# Fitting a minibinder to a Bacteroides phage tail assembly protein

A site that mixes oily and polar side chains poses a double problem: a binder has to cover the hydrophobic surface without stranding polar groups away from water. Here the target was a phage tail assembly protein from Bacteroides, whose largely helical site offered methionine, phenylalanine and leucine alongside glutamine, asparagine and glutamate. The binder had 78 residues in three helices.

Target: MNKVILYGKEYPNRVTMGAMIDFKRETGKDVNEIGADMELLTMFMFCCVRSACRADEVTFDLGFERFADGIDLSEFNRFQESMATGGEDGSKKKGQERKL

Starting binder: MDFEQQMRRIRRNARRFRREARRDPAEAIFQADGQLAFAAVGVELFERDPSVSRRQKRRIRRAYRRFRRAVERVRRAQ

Each reported effect rests on a predicted interface, so structures and outcomes alike were computed, not measured. Every round mutated the working design, the best binder so far, and was compared with it. Target residues are marked as such; all others belong to the binder.

## Round 1

The mutations were N13->A in helix 1 and A37->G, A40->L and V41->I in helix 2. N13 had rested on target A84, A37 on target I34, A40 on target G35 and A36, and V41 on target A36, M38, L41 and F76.

With these made, predicted binding was far poorer, and they were dropped. No reliable pose emerged. Glycine may have loosened the helix, or leucine crowded the target's loop, but the effects could not be separated.

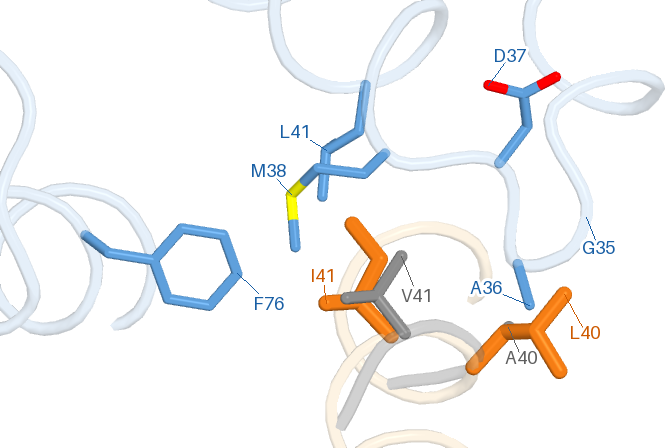
V41->I and A40->L near target G35, A36, M38 and L41, overlaid on the earlier pose, with old side chains gray, new ones orange and target residues blue. Here and below, any dashes link polar atoms that lie close in one sampled model; a bond that most other predictions lack is treated as absent in the text.

## Round 2

A37->M lengthened the small helix 2 side chain lying against target I34.

Carrying it, the binder was predicted to attach far less firmly, so alanine stayed. The complex could not be modelled with confidence. Methionine is hydrophobic enough for an isoleucine partner, which suggested that the problem was lack of room.

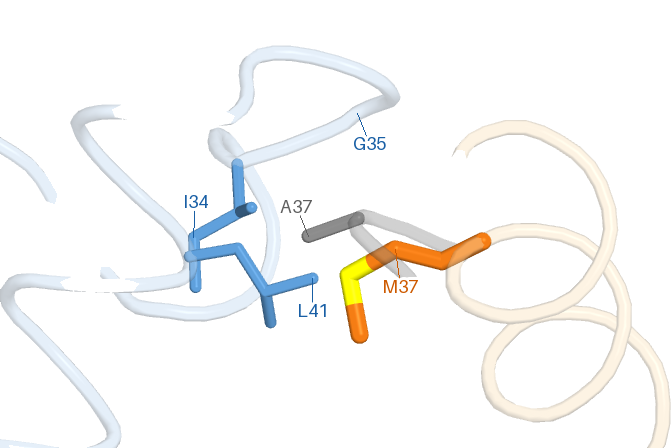
A37->M beside target I34, G35 and L41.

## Round 3

This round combined R9->M, A40->L, E44->Q and R75->Q. R9, in helix 1, had hydrogen-bonded to target Q80, formed a salt bridge with target E81 and packed against both and target A84. A40 lay on target G35 and A36, E44 grazed target A36, and R75 met target N32.

The set was computed to hurt binding severely and was discarded. It gave no dependable pose. A40->L had now appeared in two such sets, which raised suspicion without establishing blame.

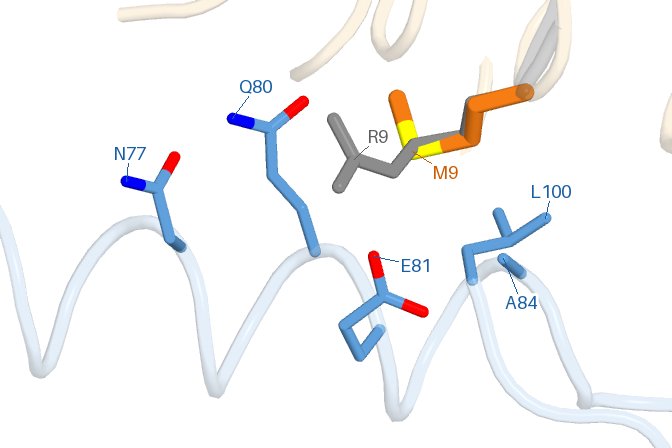
R9->M near target Q80, E81 and A84, overlaid on the earlier pose.

## Round 4

R75->Y replaced the helix 3 arginine that leaned on target N32.

Relative to the working design, predicted binding deteriorated, and arginine was retained. Tyrosine found no stable partner, and D33 also lost its contact with target N32. A long, flexible side chain probably reached this polar spot more easily than a rigid ring.

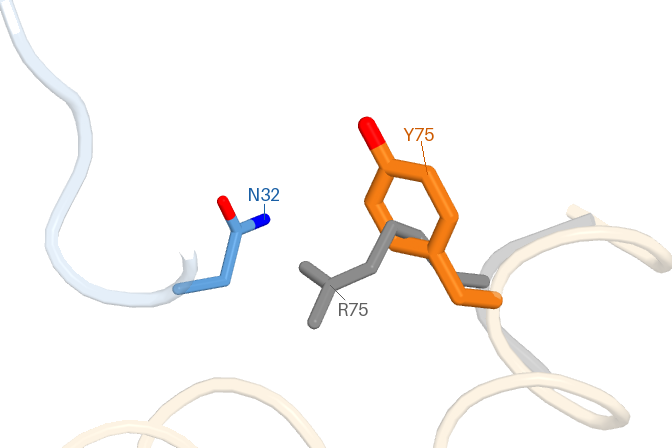
R75->Y beside target N32.

## Round 5

Q5->Y, F30->T, E44->K and R75->K came together. F30, in helix 2, had covered target V15, T16, M17 and M20. Q5 only brushed target E81, as E44 did target A36, while R75 touched target N32.

Once these were introduced, the design became a much weaker binder in the prediction and was set aside. Its placement was uncertain. Threonine could hardly cover the patch that phenylalanine had, a plausible cause that was never tested alone.

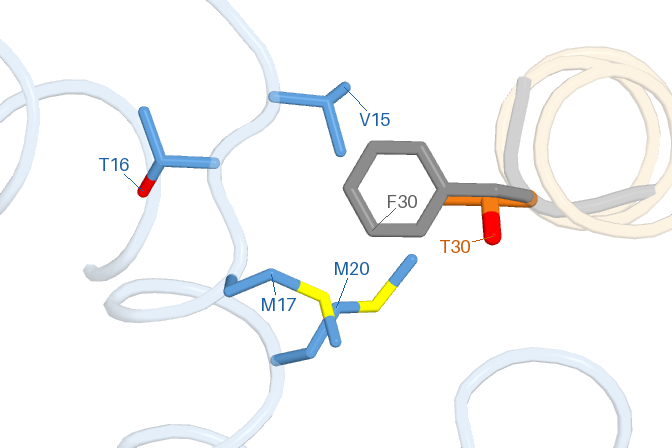
F30->T near target V15, T16, M17 and M20, overlaid on the earlier pose.

## Round 6

The mutations were M1->Y, R12->F, Q35->F and E44->I. M1, at the chain's tip, had packed on target F76, and Q35 had hydrogen-bonded to the backbone of target M83. R12 lacked a steady partner, and E44 skimmed target A36.

With all four, binding was expected to be far poorer, and none was kept. No trustworthy pose was found. Phenylalanine cannot make Q35's hydrogen bond, though any of the mutations might have contributed.

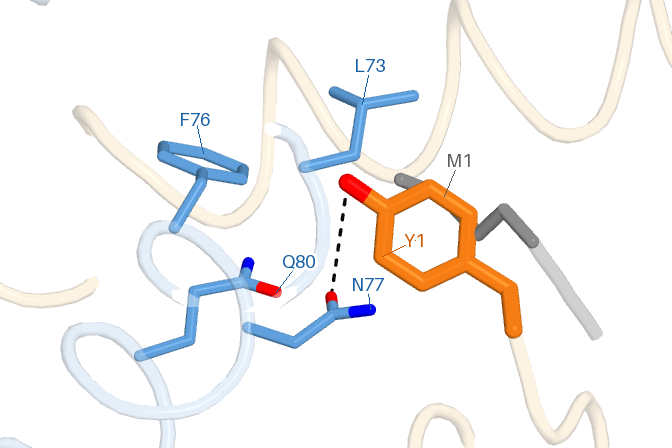
M1->Y near target L73, F76, N77 and Q80.

## Round 7

G34->V added a side chain in helix 2, where glycine had scarcely reached target V31, F44 and M83.

Carrying valine, the binder was predicted to attach more firmly, and it became the working design. V34 packed against target F44 and M83, although F30 lost touch with target M17 and D33 with target V31. Filling a hydrophobic gap apparently outweighed those losses.

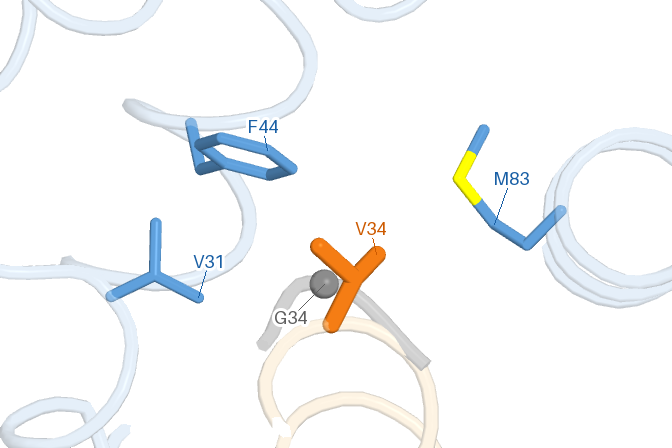
G34->V among target V31, F44 and M83.

## Round 8

R12->Q, Q31->M, D33->N and F38->A were combined. F38, in helix 2, had nestled among target L41, M45, F76, F79, Q80 and M83. D33 touched target N32, Q31 grazed target M83 and G86, and R12 had no lasting contact.

In the calculation, the set hurt binding greatly, so it was rejected. M31 and Q35 engaged target M83, N33 kept target N32, and Q12 stayed free. A38, however, reached only target F76 and Q80, making the emptied hydrophobic pocket the likeliest cause.

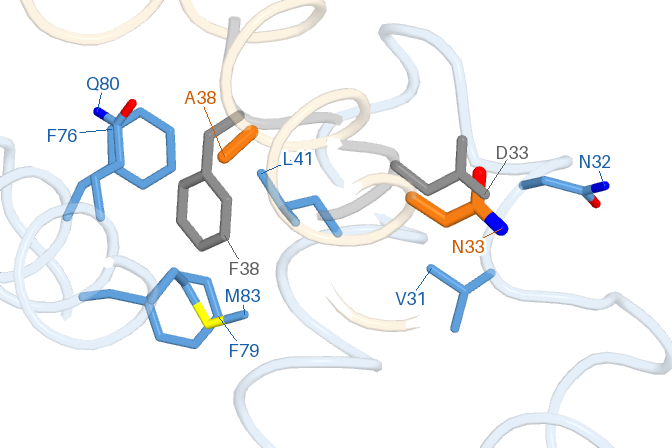
F38->A and D33->N with target N32, L41, F76, F79, Q80 and M83.

## Round 9

Next came Q5->S, R16->L, D33->E and A37->L. Q5 had lightly touched target N77 and E81, and R16 had hydrogen-bonded to the backbone of target A84. D33 rested on target N32, and A37 on target I34.

Against the working design, predicted binding deteriorated sharply, and nothing was carried forward. The pose was unresolved. Crowding by leucine at 37 would agree with round 2, although it was not isolated here.

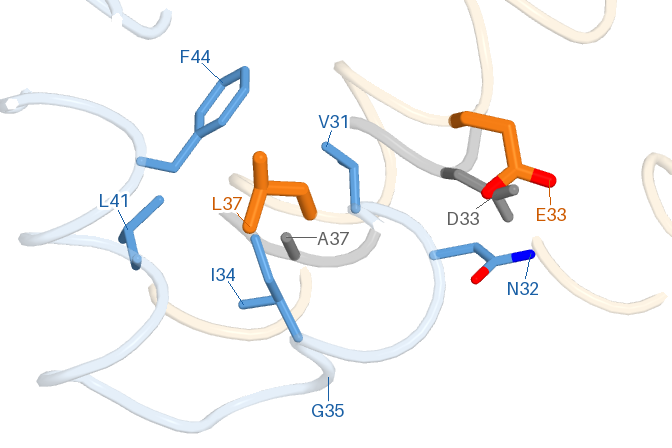
A37->L and D33->E near target V31, N32 and I34.

## Round 10

V34->P changed the residue lying on target F44 and M83, while R69->A shortened a helix 3 side chain with no steady target contact.

Once both were introduced, the design became a tighter binder in the prediction and took over as the working design. P34 packed on target V15, V31 and F44; D33 regained target V31, and Q35 hydrogen-bonded to the backbone of target M83. Proline often disturbs helices, but its compact ring seemed to suit this hollow. A69 touched nothing on the target, though an indirect contribution remained possible.

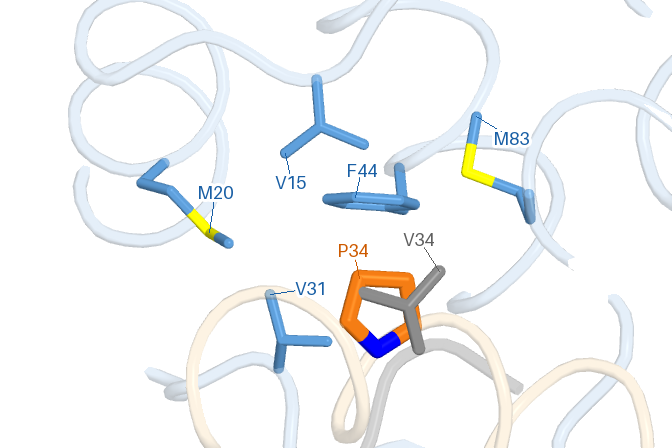
V34->P among target V15, V31, F44 and M83.

## Round 11

The mutations were Q6->E, A37->V, F38->N and V41->I. Q6 had hydrogen-bonded to target Q80, and A37 met target I34. F38 filled its pocket, and V41 lay against target A36, M38, L41 and F76.

With these made, binding was expected to be much poorer, and the set was abandoned. No convincing pose formed. Polar asparagine in an oily pocket and extra bulk at 37 were both plausible causes.

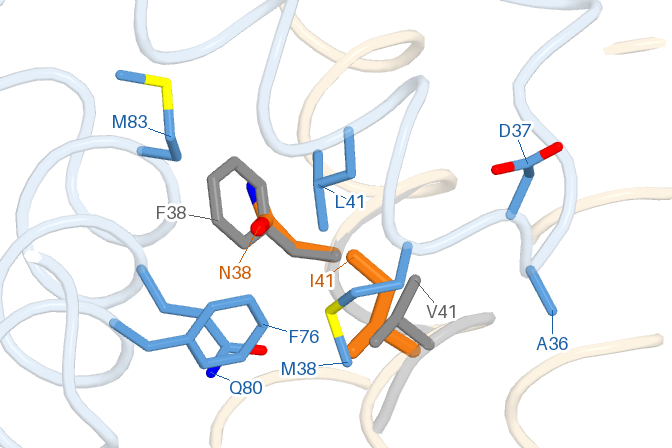
F38->N and V41->I near target M38, L41, F76 and M83, overlaid on the earlier pose.

## Round 12

E44->Y and R75->M replaced charged residues that had packed on target A36 and N32, respectively.

Carrying the pair, the binder was predicted to attach far less firmly, and both were dropped. There was no reliable pose to inspect. Losing R75 had been costly in round 4, but the tyrosine at 44 could also have mattered.

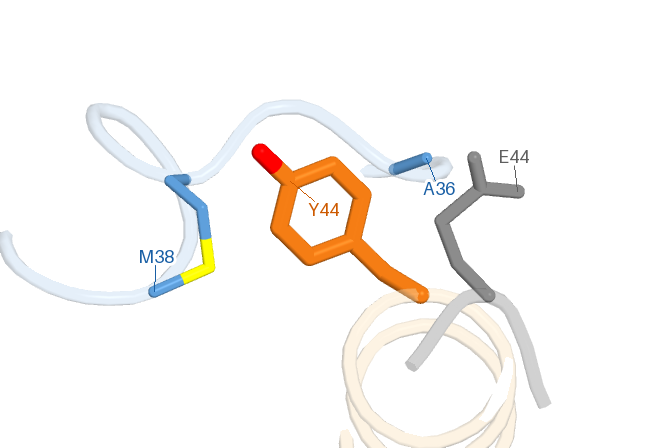
E44->Y near target A36 and M38.

## Round 13

Q5->N, R9->Y, D33->E and F38->Y were made together. Q5 had hydrogen-bonded to target E81. R9 had a salt bridge to target E81, a hydrogen bond to target N77 and packing on target Q80. D33 touched target V31 and N32, and F38 occupied its pocket.

The combination was computed to hurt binding badly and was not kept. E33 and Y38 preserved the old contacts, and Y38 added a hydrogen bond involving backbone with target Q80. Y9 packed on target Q80, M83 and A84, but the polar links from 5 and 9 vanished, as did R75's contact with target N32. Those losses, or a buried hydroxyl at 38, might explain the result.

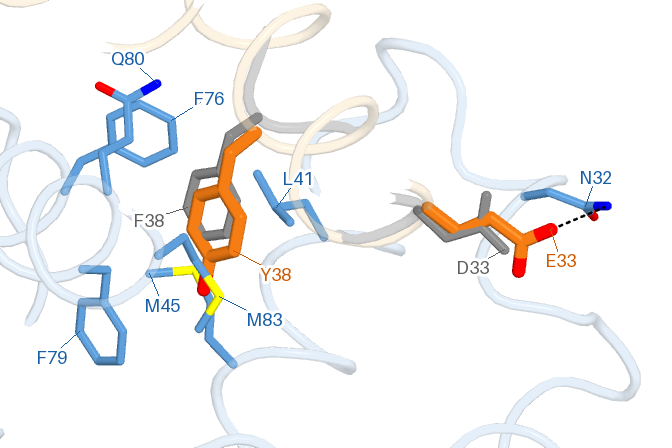
F38->Y and D33->E with target N32, L41, M45, F76, F79 and Q80.

## Round 14

P34->Q put a longer, polar side chain where proline had met target V15, V31 and F44.

Relative to the working design, modelled binding deteriorated greatly, so proline stayed. Q34 touched target V15 and M83, and F38 picked up target F44, but D33 lost target V31 and R75 lost target N32. The amide probably fitted this hydrophobic hollow poorly and displaced its neighbors.

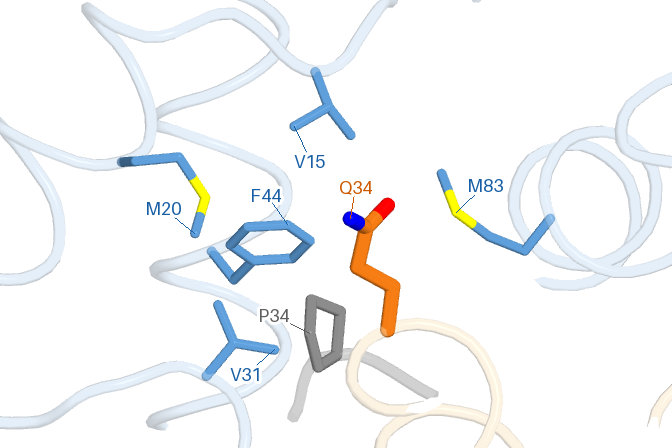
P34->Q among target V15, V31, F44 and M83.

## Round 15

R16->N shortened a helix 1 residue that had hydrogen-bonded to the backbone of target A84 and packed on target T85.

Once it was introduced, predicted binding was neither appreciably tighter nor weaker, and the working design stood. N16 made no steady contact, suggesting that arginine's peripheral interactions had been worth little.

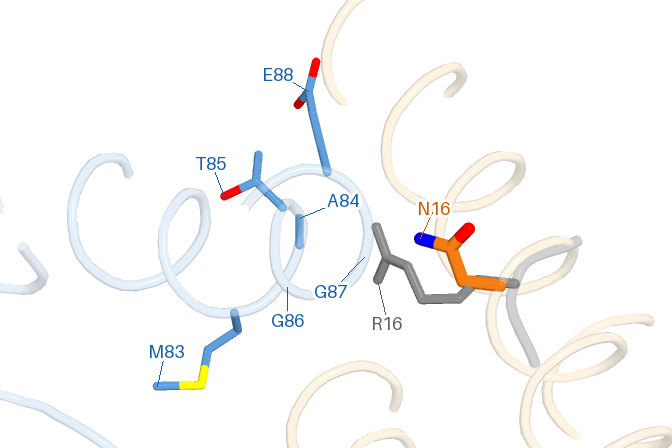
R16->N near target A84, T85 and G86.

## Round 16

This round joined M1->Y, R16->N, E27->Q and E44->D. M1 had touched target F76, R16 target A84 and T85, and E44 target A36. E27 had no consistent partner.

With these made, binding was expected to be better, and all four entered the working design. Y1 spread across target L73, F76 and N77, while Q5 and Q6 gained hydrogen bonds to target N77. D44 kept target A36; N16 and Q27 made no steady contact. Tyrosine's broader coverage was a reasonable explanation, but it was never isolated, and the same mutation had belonged to the discarded set of round 6.

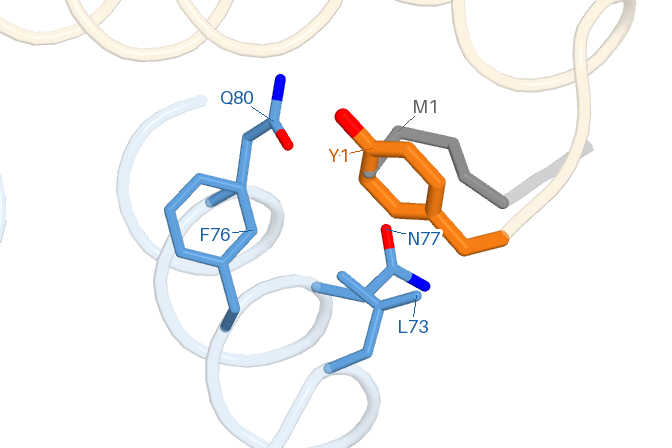
M1->Y with target L73, F76, N77 and Q80.

## Round 17

R9->L replaced the arginine that hydrogen-bonded to target N77 and Q80, packed on target Q80 and formed a salt bridge with target E81.

Carrying leucine, the binder was predicted to attach about as firmly, and R9 was retained. L9 kept only the packing on target Q80, while Q5 gained a hydrogen bond to target E81 and P34 reached target M83. These may have compensated, and exposed salt bridges often add little because water competes for the charges.

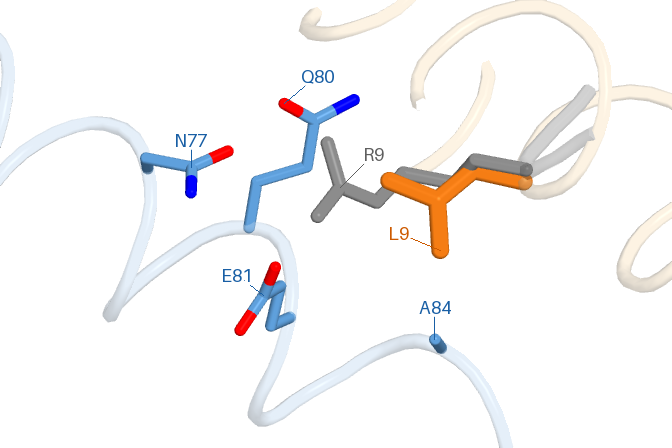
R9->L near target N77, Q80, E81 and A84.

## What the predictions favored

The best design came from round 16 and carried M1->Y, R16->N, E27->Q, G34->P, E44->D and R69->A. Its interface was confidently modelled, and its predicted binding was far better than that of the start.

Final binder: YDFEQQMRRIRRNARNFRREARRDPAQAIFQADPQLAFAAVGVDLFERDPSVSRRQKRRIRRAYRRFRAAVERVRRAQ

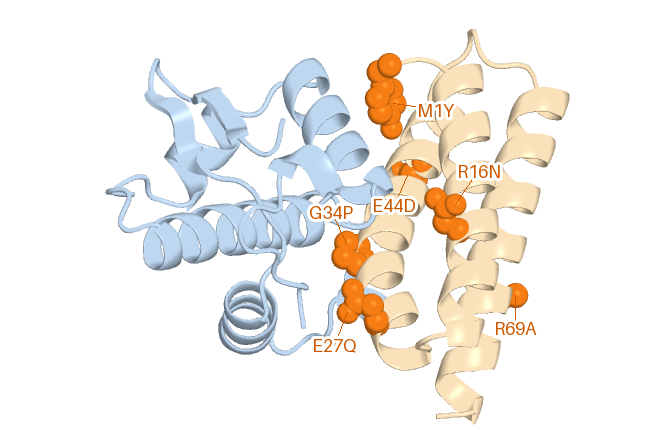
The whole final complex, with the target pale blue, the binder pale orange and side chains that differ from the start as orange spheres.

The predictions favored a closely fitted hydrophobic face on helix 2. Position 34 preferred a compact nonpolar residue, valine or proline, against target F44, and position 37 preferred alanine against target I34. Phenylalanine at 38 filled the pocket around target L41, M45, F76, F79 and M83, while F30 covered target V15, M17 and M20. A40 and V41 completed the face near target A36. The support for 30, 38, 40 and 41 came only from contacts and combined mutations.

Around that core, the favored design kept R75 and D33 on target N32, Q35 on the backbone of target M83, Y1 over target L73 and F76, and glutamines at 5 and 6 bonded to target N77. The arginines at 9 and 16 could each be replaced with little predicted change. The clearest things to avoid were bulk at 37, a long polar side chain at 34 and tyrosine at 75, followed, less certainly, by small or polar replacements for F30 and F38.